# Mutations in a minibinder against an Okeania phospholipase D-like protein

The target was a phospholipase D-like domain-containing protein from unclassified Okeania.

Target sequence: MFITTNSHGKNTDPFNCQELIQGKNQHRYLLLKTLHQAQEKIIIVCPWLTRYSLNNHLIQEFQNTLKRKVKIQINWGWQQDIGNIIIPGNGCWQLNPANIWKYDGMKELQKLKQLYPENFQLKLIGTHAKIWVCDYKFAVITSANILCSKPGNTDNCHEEIGIWTNNINNIQNLINSFAQAPNLAAKKTS

Starting binder sequence: MRSSEEIAKETRSFIANWLKKYHPGEYEDFLEFDGLDKEDLLDIARRIAAAYNSQELRDTVKQFLN

This is the structural model for those sequences.
Amino acid sequence: MFITTNSHGKNTDPFNCQELIQGKNQHRYLLLKTLHQAQEKIIIVCPWLTRYSLNNHLIQEFQNTLKRKVKIQINWGWQQDIGNIIIPGNGCWQLNPANIWKYDGMKELQKLKQLYPENFQLKLIGTHAKIWVCDYKFAVITSANILCSKPGNTDNCHEEIGIWTNNINNIQNLINSFAQAPNLAAKKTS
Amino acid sequence: MRSSEEIAKETRSFIANWLKKYHPGEYEDFLEFDGLDKEDLLDIARRIAAAYNSQELRDTVKQFLN
Repeated sequence: MFITTNSHGKNTDPFNCQELIQGKNQHRYLLLKTLHQAQEKIIIVCPWLTRYSLNNHLIQEFQNTLKRKVKIQINWGWQQDIGNIIIPGNGCWQLNPANIWKYDGMKELQKLKQLYPENFQLKLIGTHAKIWVCDYKFAVITSANILCSKPGNTDNCHEEIGIWTNNINNIQNLINSFAQAPNLAAKKTS
Repeated sequence: MRSSEEIAKETRSFIANWLKKYHPGEYEDFLEFDGLDKEDLLDIARRIAAAYNSQELRDTVKQFLN
């Protein structure tokens, strides 16, 4: 399933397709389409969780997806913020109010977890990766800060480039890597 | 009277320079936060000013509100 949707310019190998995604707004559009099209599970991996990105529109789209009984898992947390801004322990975590602006979308995500505890999961893994996977159908690997960057205004924005791929081996390897990443919130405190 | 875009550019530069000087790890993170408008950047400046108790940042935010 490609952003450009017609037959022009697509890879002719129907089993291994890759497409470039250019610009933060094209990534946002594709993420929104992912939420609409997902049938089983979406996994999102990103370091930061801002209210700029996790605005009312995106939160409503997450909720609509969860209402369809699609699972959403967010693997999050910049490693250098752990022990400083993110204090893990006892199967959970606390956010230090100092410099919390990088994670001020977390409150909205916690509300979704309360409403959909069986279908919505947050896993603290210590990452700078920016990836999402839809079902077992495709993955997006990108430079774009997918739950951080504010949609819309492109003035003074970095060029963001990503790859959409349906390569099943790459998708399976990503899913296995997400499963093997330790949940840093499960760490015992003394 | 400066435009919102001019205020945004000045505020972004001020935040970046302040963080580069005093908190270079946060500076690197801040560079990844683009596409923010004037009000977003003023909000970030206020939050950083409060977090680090910086009168310089508070004074600069007040100037941009004029």

All structures and changes in binding were predicted, not measured.

## 1. I48L

I48L altered a helix 3 residue of the binder that only grazed target W101. Computationally, the mutant bound comparably to the starting design, which remained the incumbent. L48 made the same marginal contact, which probably left little to gain or lose.

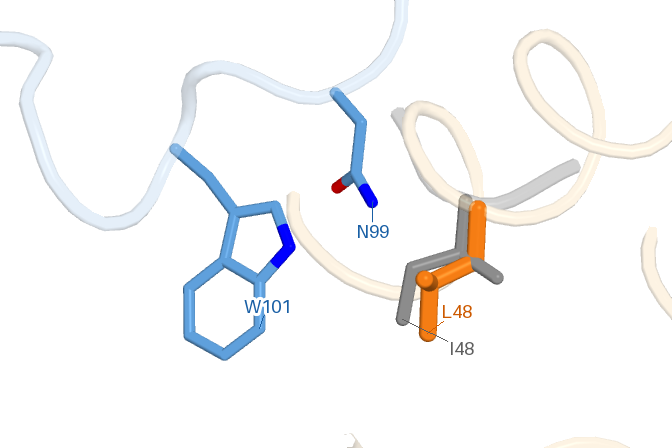
I48L beside target N99 and W101, with the old side chain gray, the new one orange and target residues blue. Throughout, dashed lines are the polar contacts of just the one model drawn; only those that persist from model to model count as bonds in the text.

## 2. I48A

I48A shortened the same side chain beside target W101. This produced no appreciable shift in predicted binding, and the incumbent stayed. A48 had no stable target contact, suggesting that the isoleucine had contributed little.

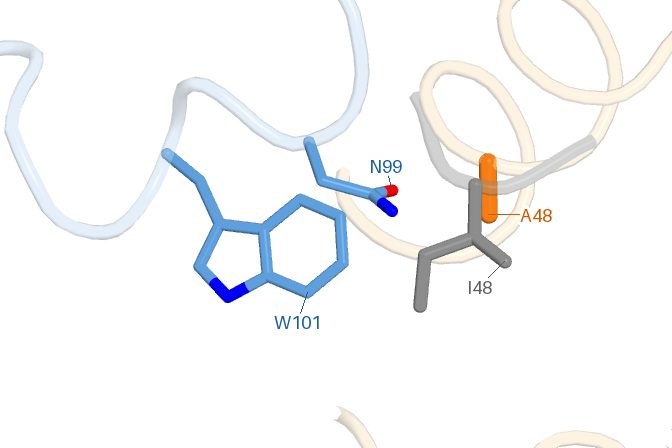
I48A beside target N99 and W101.

## 3. R47Q

R47Q replaced a helix 3 arginine that lay against target W101 and formed a salt bridge with target D104. The predicted result was improved binding, and the mutant became the incumbent.

Q47 gave up the salt bridge but rested against target I100 and W101 and hydrogen-bonded to their backbone. Binder I48 also settled against target W101 and binder A51 against target N99, while binder I44 left target Y52. The shorter, neutral side chain, whose amide can both donate and accept hydrogen bonds, probably suited this loop backbone better.

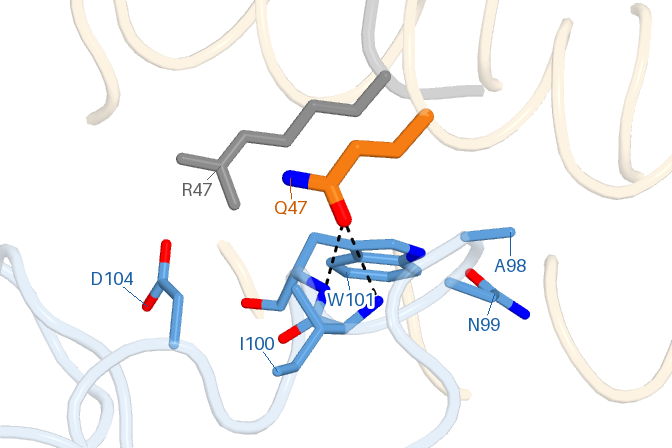
R47Q with target I100, W101 and D104.

## 4. I48L and T60Y

I48L, at a position now resting against target W101, was paired with T60Y in helix 4, where threonine had no stable target contact. Following these mutations, the modelled complex showed improved binding, and both joined R47Q in the incumbent.

L48 only brushed target N99 and W101, and Y60 found no steady partner, so the contacts did not explain the gain. Neither mutation was tested alone alongside Q47, leaving the credit unassigned.

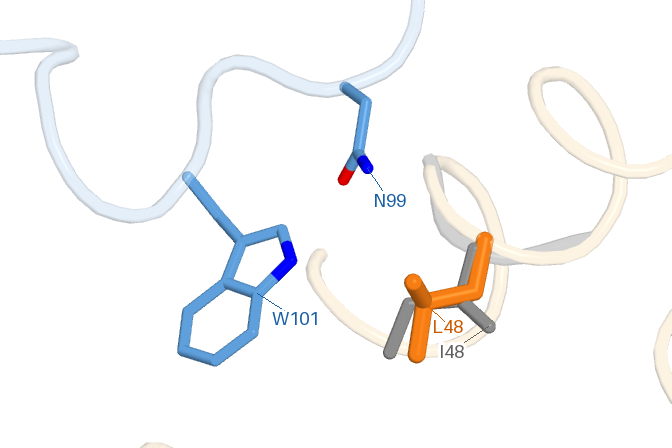
I48L with target N99 and W101.

## 5. E32Y and F33I

E32Y replaced a helix 2 glutamate that touched target W48, hydrogen-bonded to target H128 and N145, and paired with target K130. F33I replaced a loop residue nestled among target W48, T50, W101, K102 and C148. Predicted binding was far weaker than in the incumbent, and both were discarded.

Y32 kept only target W48, while I33 lost target W48, T50 and K102 and gained Y52. Loss of the polar network, the aromatic packing or both could have been responsible.

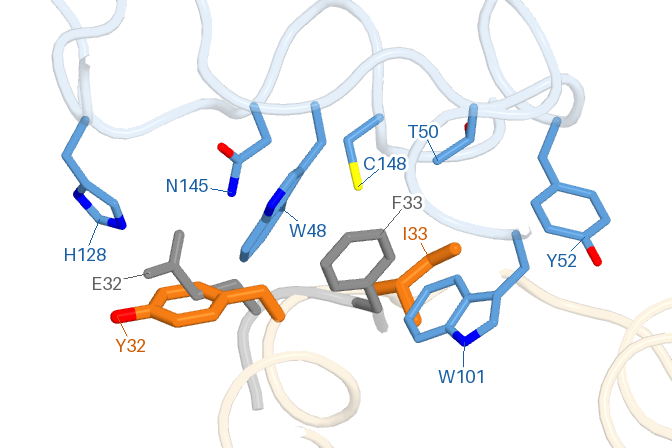
E32Y and F33I among target W48, W101, H128, N145 and C148.

## 6. D29F and D37Q

D29F removed a helix 2 aspartate that touched target W48, hydrogen-bonded to target W78 and formed a salt bridge with target K102. D37Q neutralized a loop aspartate paired with target K150. Computationally, the mutant bound much less favorably than the incumbent and was dropped.

F29 lay against target W48, W101, K102 and C148, and Q37 scarcely reached target K150. The new packing, and relief from the like charge of target D81, apparently could not offset the lost polar bonds.

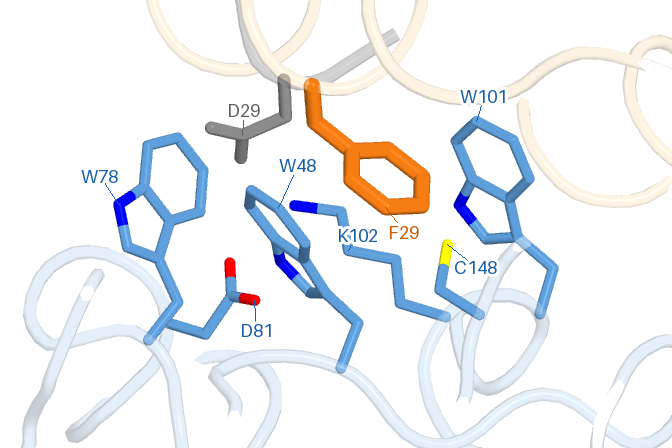
D29F among target W48, W78, D81, W101 and K102.

## 7. Q47G

Q47G deleted the helix 3 side chain that bonded to the backbone of target I100 and W101. This brought a steep decline in predicted binding, so Q47 stayed. G47 made no lasting contact, and binder E26 lost its bonds to target N99 and K102. The missing amide probably mattered, and glycine may also have loosened the helix.

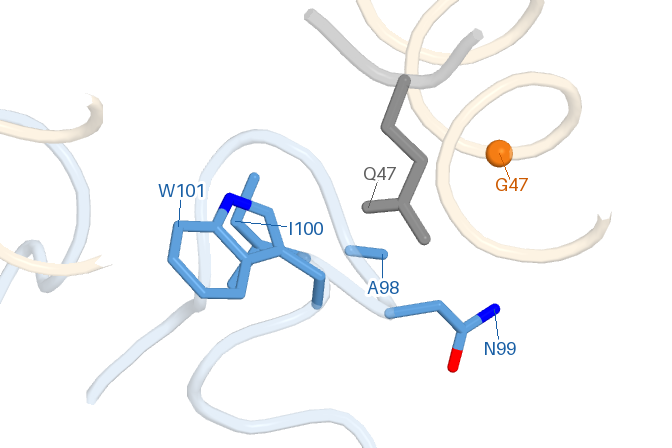
Q47G beside target A98, N99, I100 and W101.

## 8. E32N and Q47L

E32N shortened and neutralized the helix 2 partner of target H128, K130 and N145, while Q47L removed the helix 3 amide bonded to target I100 and W101. The net prediction was much poorer binding, and neither was kept.

N32 retained only its contact with target W48, and L47 merely skimmed target W101. Polar anchoring disappeared at both sites, so the decline could not be apportioned.

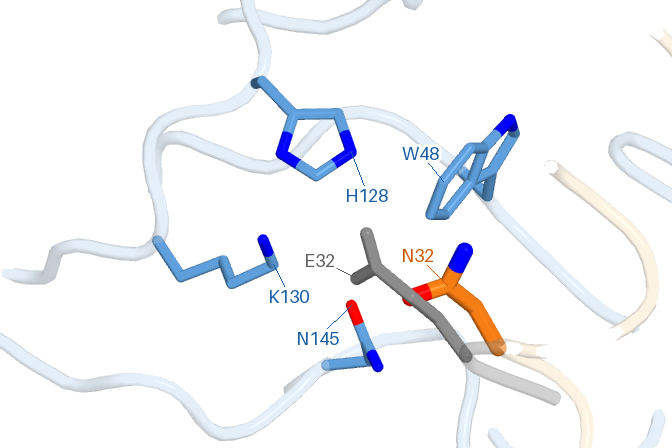
E32N with target W48, H128, K130 and N145.

## 9. Q47F

Q47F put an aromatic ring in place of the glutamine bonded to target I100 and W101. The modelled complex showed severely impaired binding, and the incumbent stood. F47 still leaned on target W101 but could not make the backbone hydrogen bonds, suggesting that packing alone was insufficient.

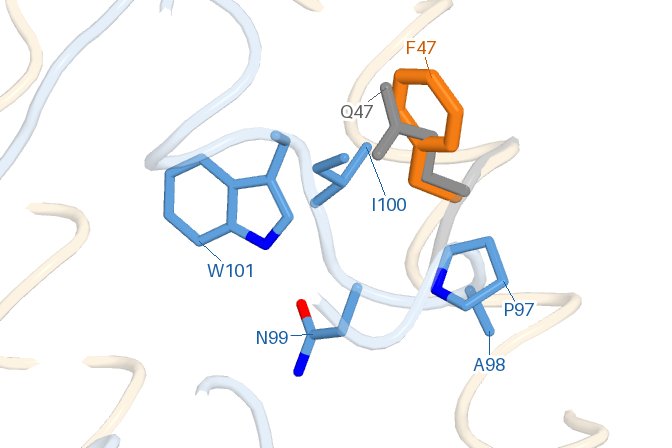
Q47F beside target residues P97 to W101.

## 10. E5D

E5D shortened a helix 1 glutamate near the like-charged target D155. Predicted binding was about as strong as in the incumbent, which kept E5. D5 had no persistent target contact, so any repulsion relieved was probably minor.

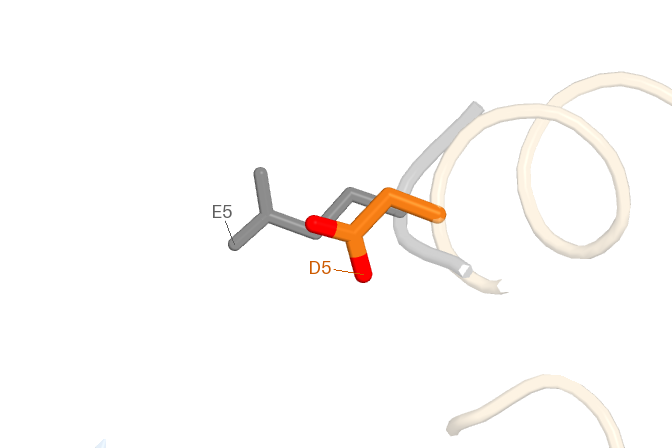
E5D, with no target residue close enough to be drawn.

## 11. E26D and A51R

E26D shortened a helix 2 residue that hydrogen-bonded to target N99 and paired with target K102. A51R enlarged a helix 3 residue seated against target A98 and N99. In the computation, the mutant bound far less favorably than the incumbent and was rejected.

D26 kept the salt bridge but lost the hydrogen bond and lay near the acidic target D81. R51 reached target I100 and the N96 backbone, while binder Q47 lost its bond to target I100. Repulsion at position 26 or crowding at 51 may have contributed.

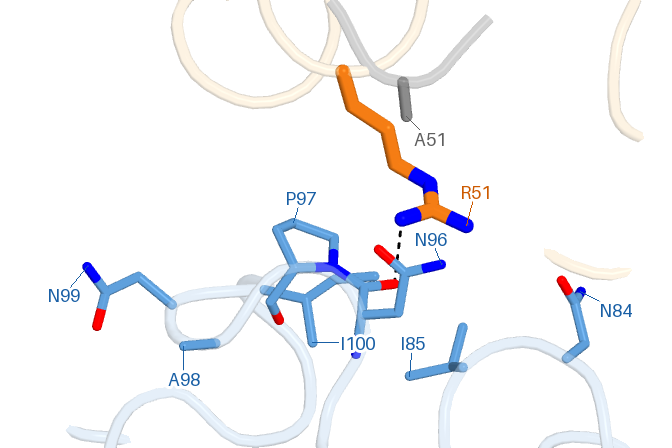
A51R with target N96, A98, N99 and I100.

## 12. Q47W

Q47W substituted a bulky indole for the amide bonded to target I100 and W101. Predicted binding fell sharply, and Q47 was retained. W47 contacted target W101 without bonding to the backbone. Although indole has a hydrogen-bond donor, it apparently could not reproduce glutamine's geometry.

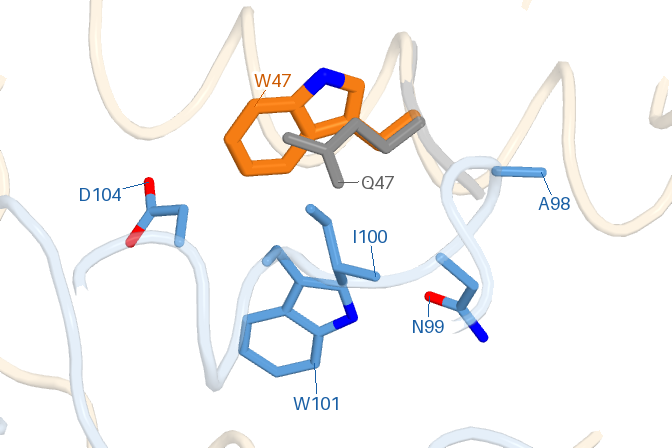
Q47W with target I100, W101 and D104.

## 13. D37Y and I44V

D37Y replaced the loop aspartate paired with target K150, and I44V trimmed a helix 3 residue lying against target W101. The computed outcome was much poorer binding, and neither was adopted.

Y37 lay along target K150 and N153, and V44 still met target W101. The lost salt bridge was a plausible cause, although reduced bulk at position 44 could not be excluded.

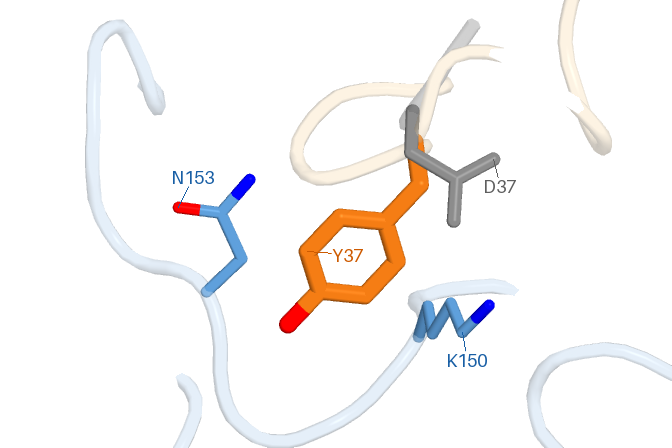
D37Y with target K150 and N153.

## 14. Q47S

Q47S exchanged the glutamine bonded to target I100 and W101 for a small polar residue. Afterwards, the complex showed greatly impaired predicted binding, leaving the incumbent in place. S47 only brushed target residues A98 to W101, and binder E26 lost its salt bridge to target K102. Serine was probably too short to bond to the backbone.

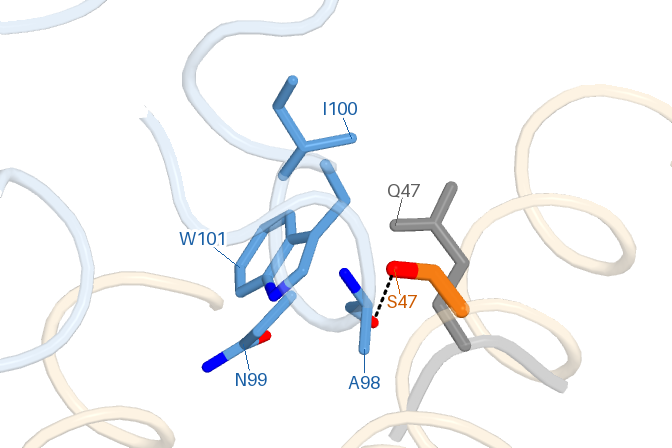
Q47S beside target A98, N99, I100 and W101.

## 15. L31S and D37F

L31S changed a helix 2 leucine in glancing contact with target H158, and D37F removed the loop charge paired with target K150. Binding was predicted to be far weaker than in the incumbent, and both were discarded.

The mutant could not be placed reliably on the target, so its contacts were unknown. Loss of the salt bridge or of leucine's support for the binder fold remained possible explanations.

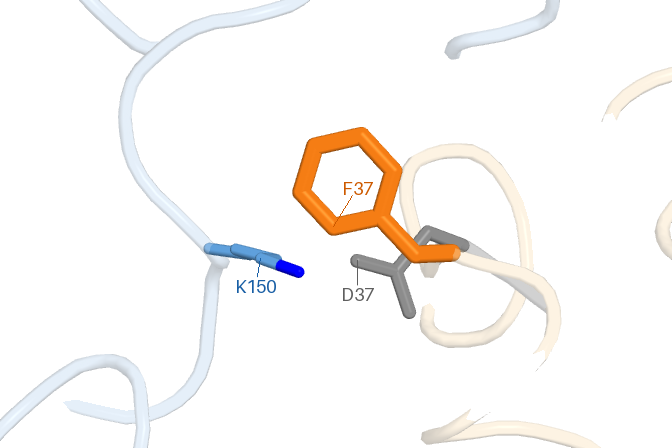
D37F near target K150, with the mutant laid onto the earlier design's pose.

## 16. F33Y

F33Y added a hydroxyl to the loop phenylalanine enclosed by target W48, T50, W101, K102 and C148. Computationally, the mutant bound much less favorably than the incumbent and was not kept.

Y33 lost target W48 and K102 and gained Y52, while binder E26 lost its bonds to target N99 and K102. The pocket probably could not accept the hydroxyl without disturbing neighboring contacts.

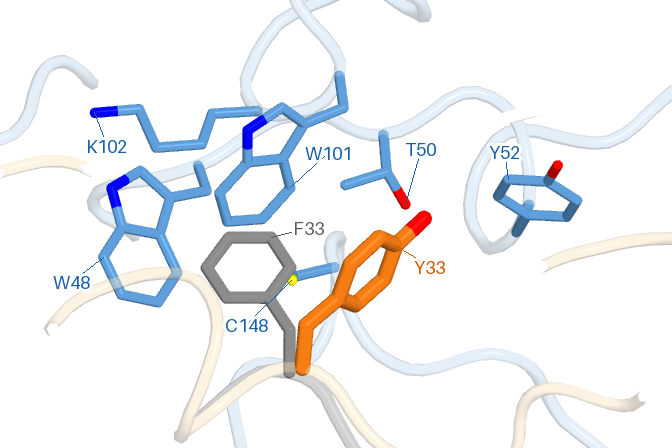
F33Y among target W48, T50, Y52, W101, K102 and C148.

## Final design and target preferences

The best design carried R47Q, I48L and T60Y. It was predicted to bind far better than the starting design, with a confidently modelled interface.

Final binder sequence: MRSSEEIAKETRSFIANWLKKYHPGEYEDFLEFDGLDKEDLLDIARQLAAAYNSQELRDYVKQFLN

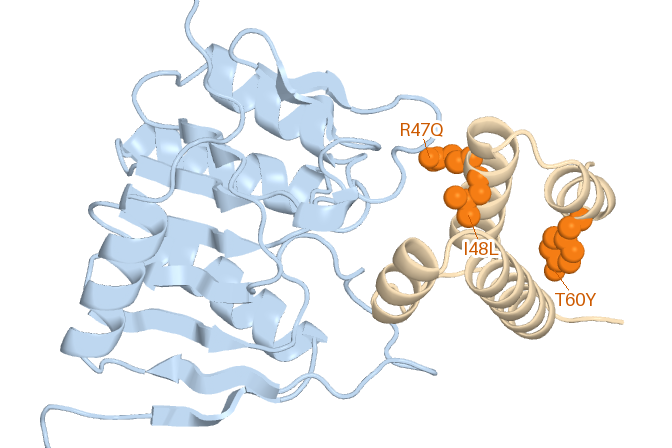
The final complex, with the target pale blue, the binder pale orange and side chains that differ from the start as orange spheres.

The predictions most clearly favored glutamine at binder position 47, bonding to the backbone of target I100 and W101, and phenylalanine at 33, packed between target W48 and W101. Arginine, glycine, serine, phenylalanine and tryptophan at 47 were each disfavored, as was tyrosine at 33.

Paired mutations gave less direct support for acidic binder residues facing the target's lysines: E26 and D29 at K102, E32 at K130, and D37 at K150. They argued against shortening those glutamates, trading the charges for neutral or aromatic groups, or enlarging binder A51. Binder positions 5 and 48 tolerated the substitutions tried, and the benefit of L48 with Y60 remained unexplained. Overall, the predictions favored a close-fitting nonpolar patch around target W101, bordered by polar side chains with the charge and reach to meet their partners.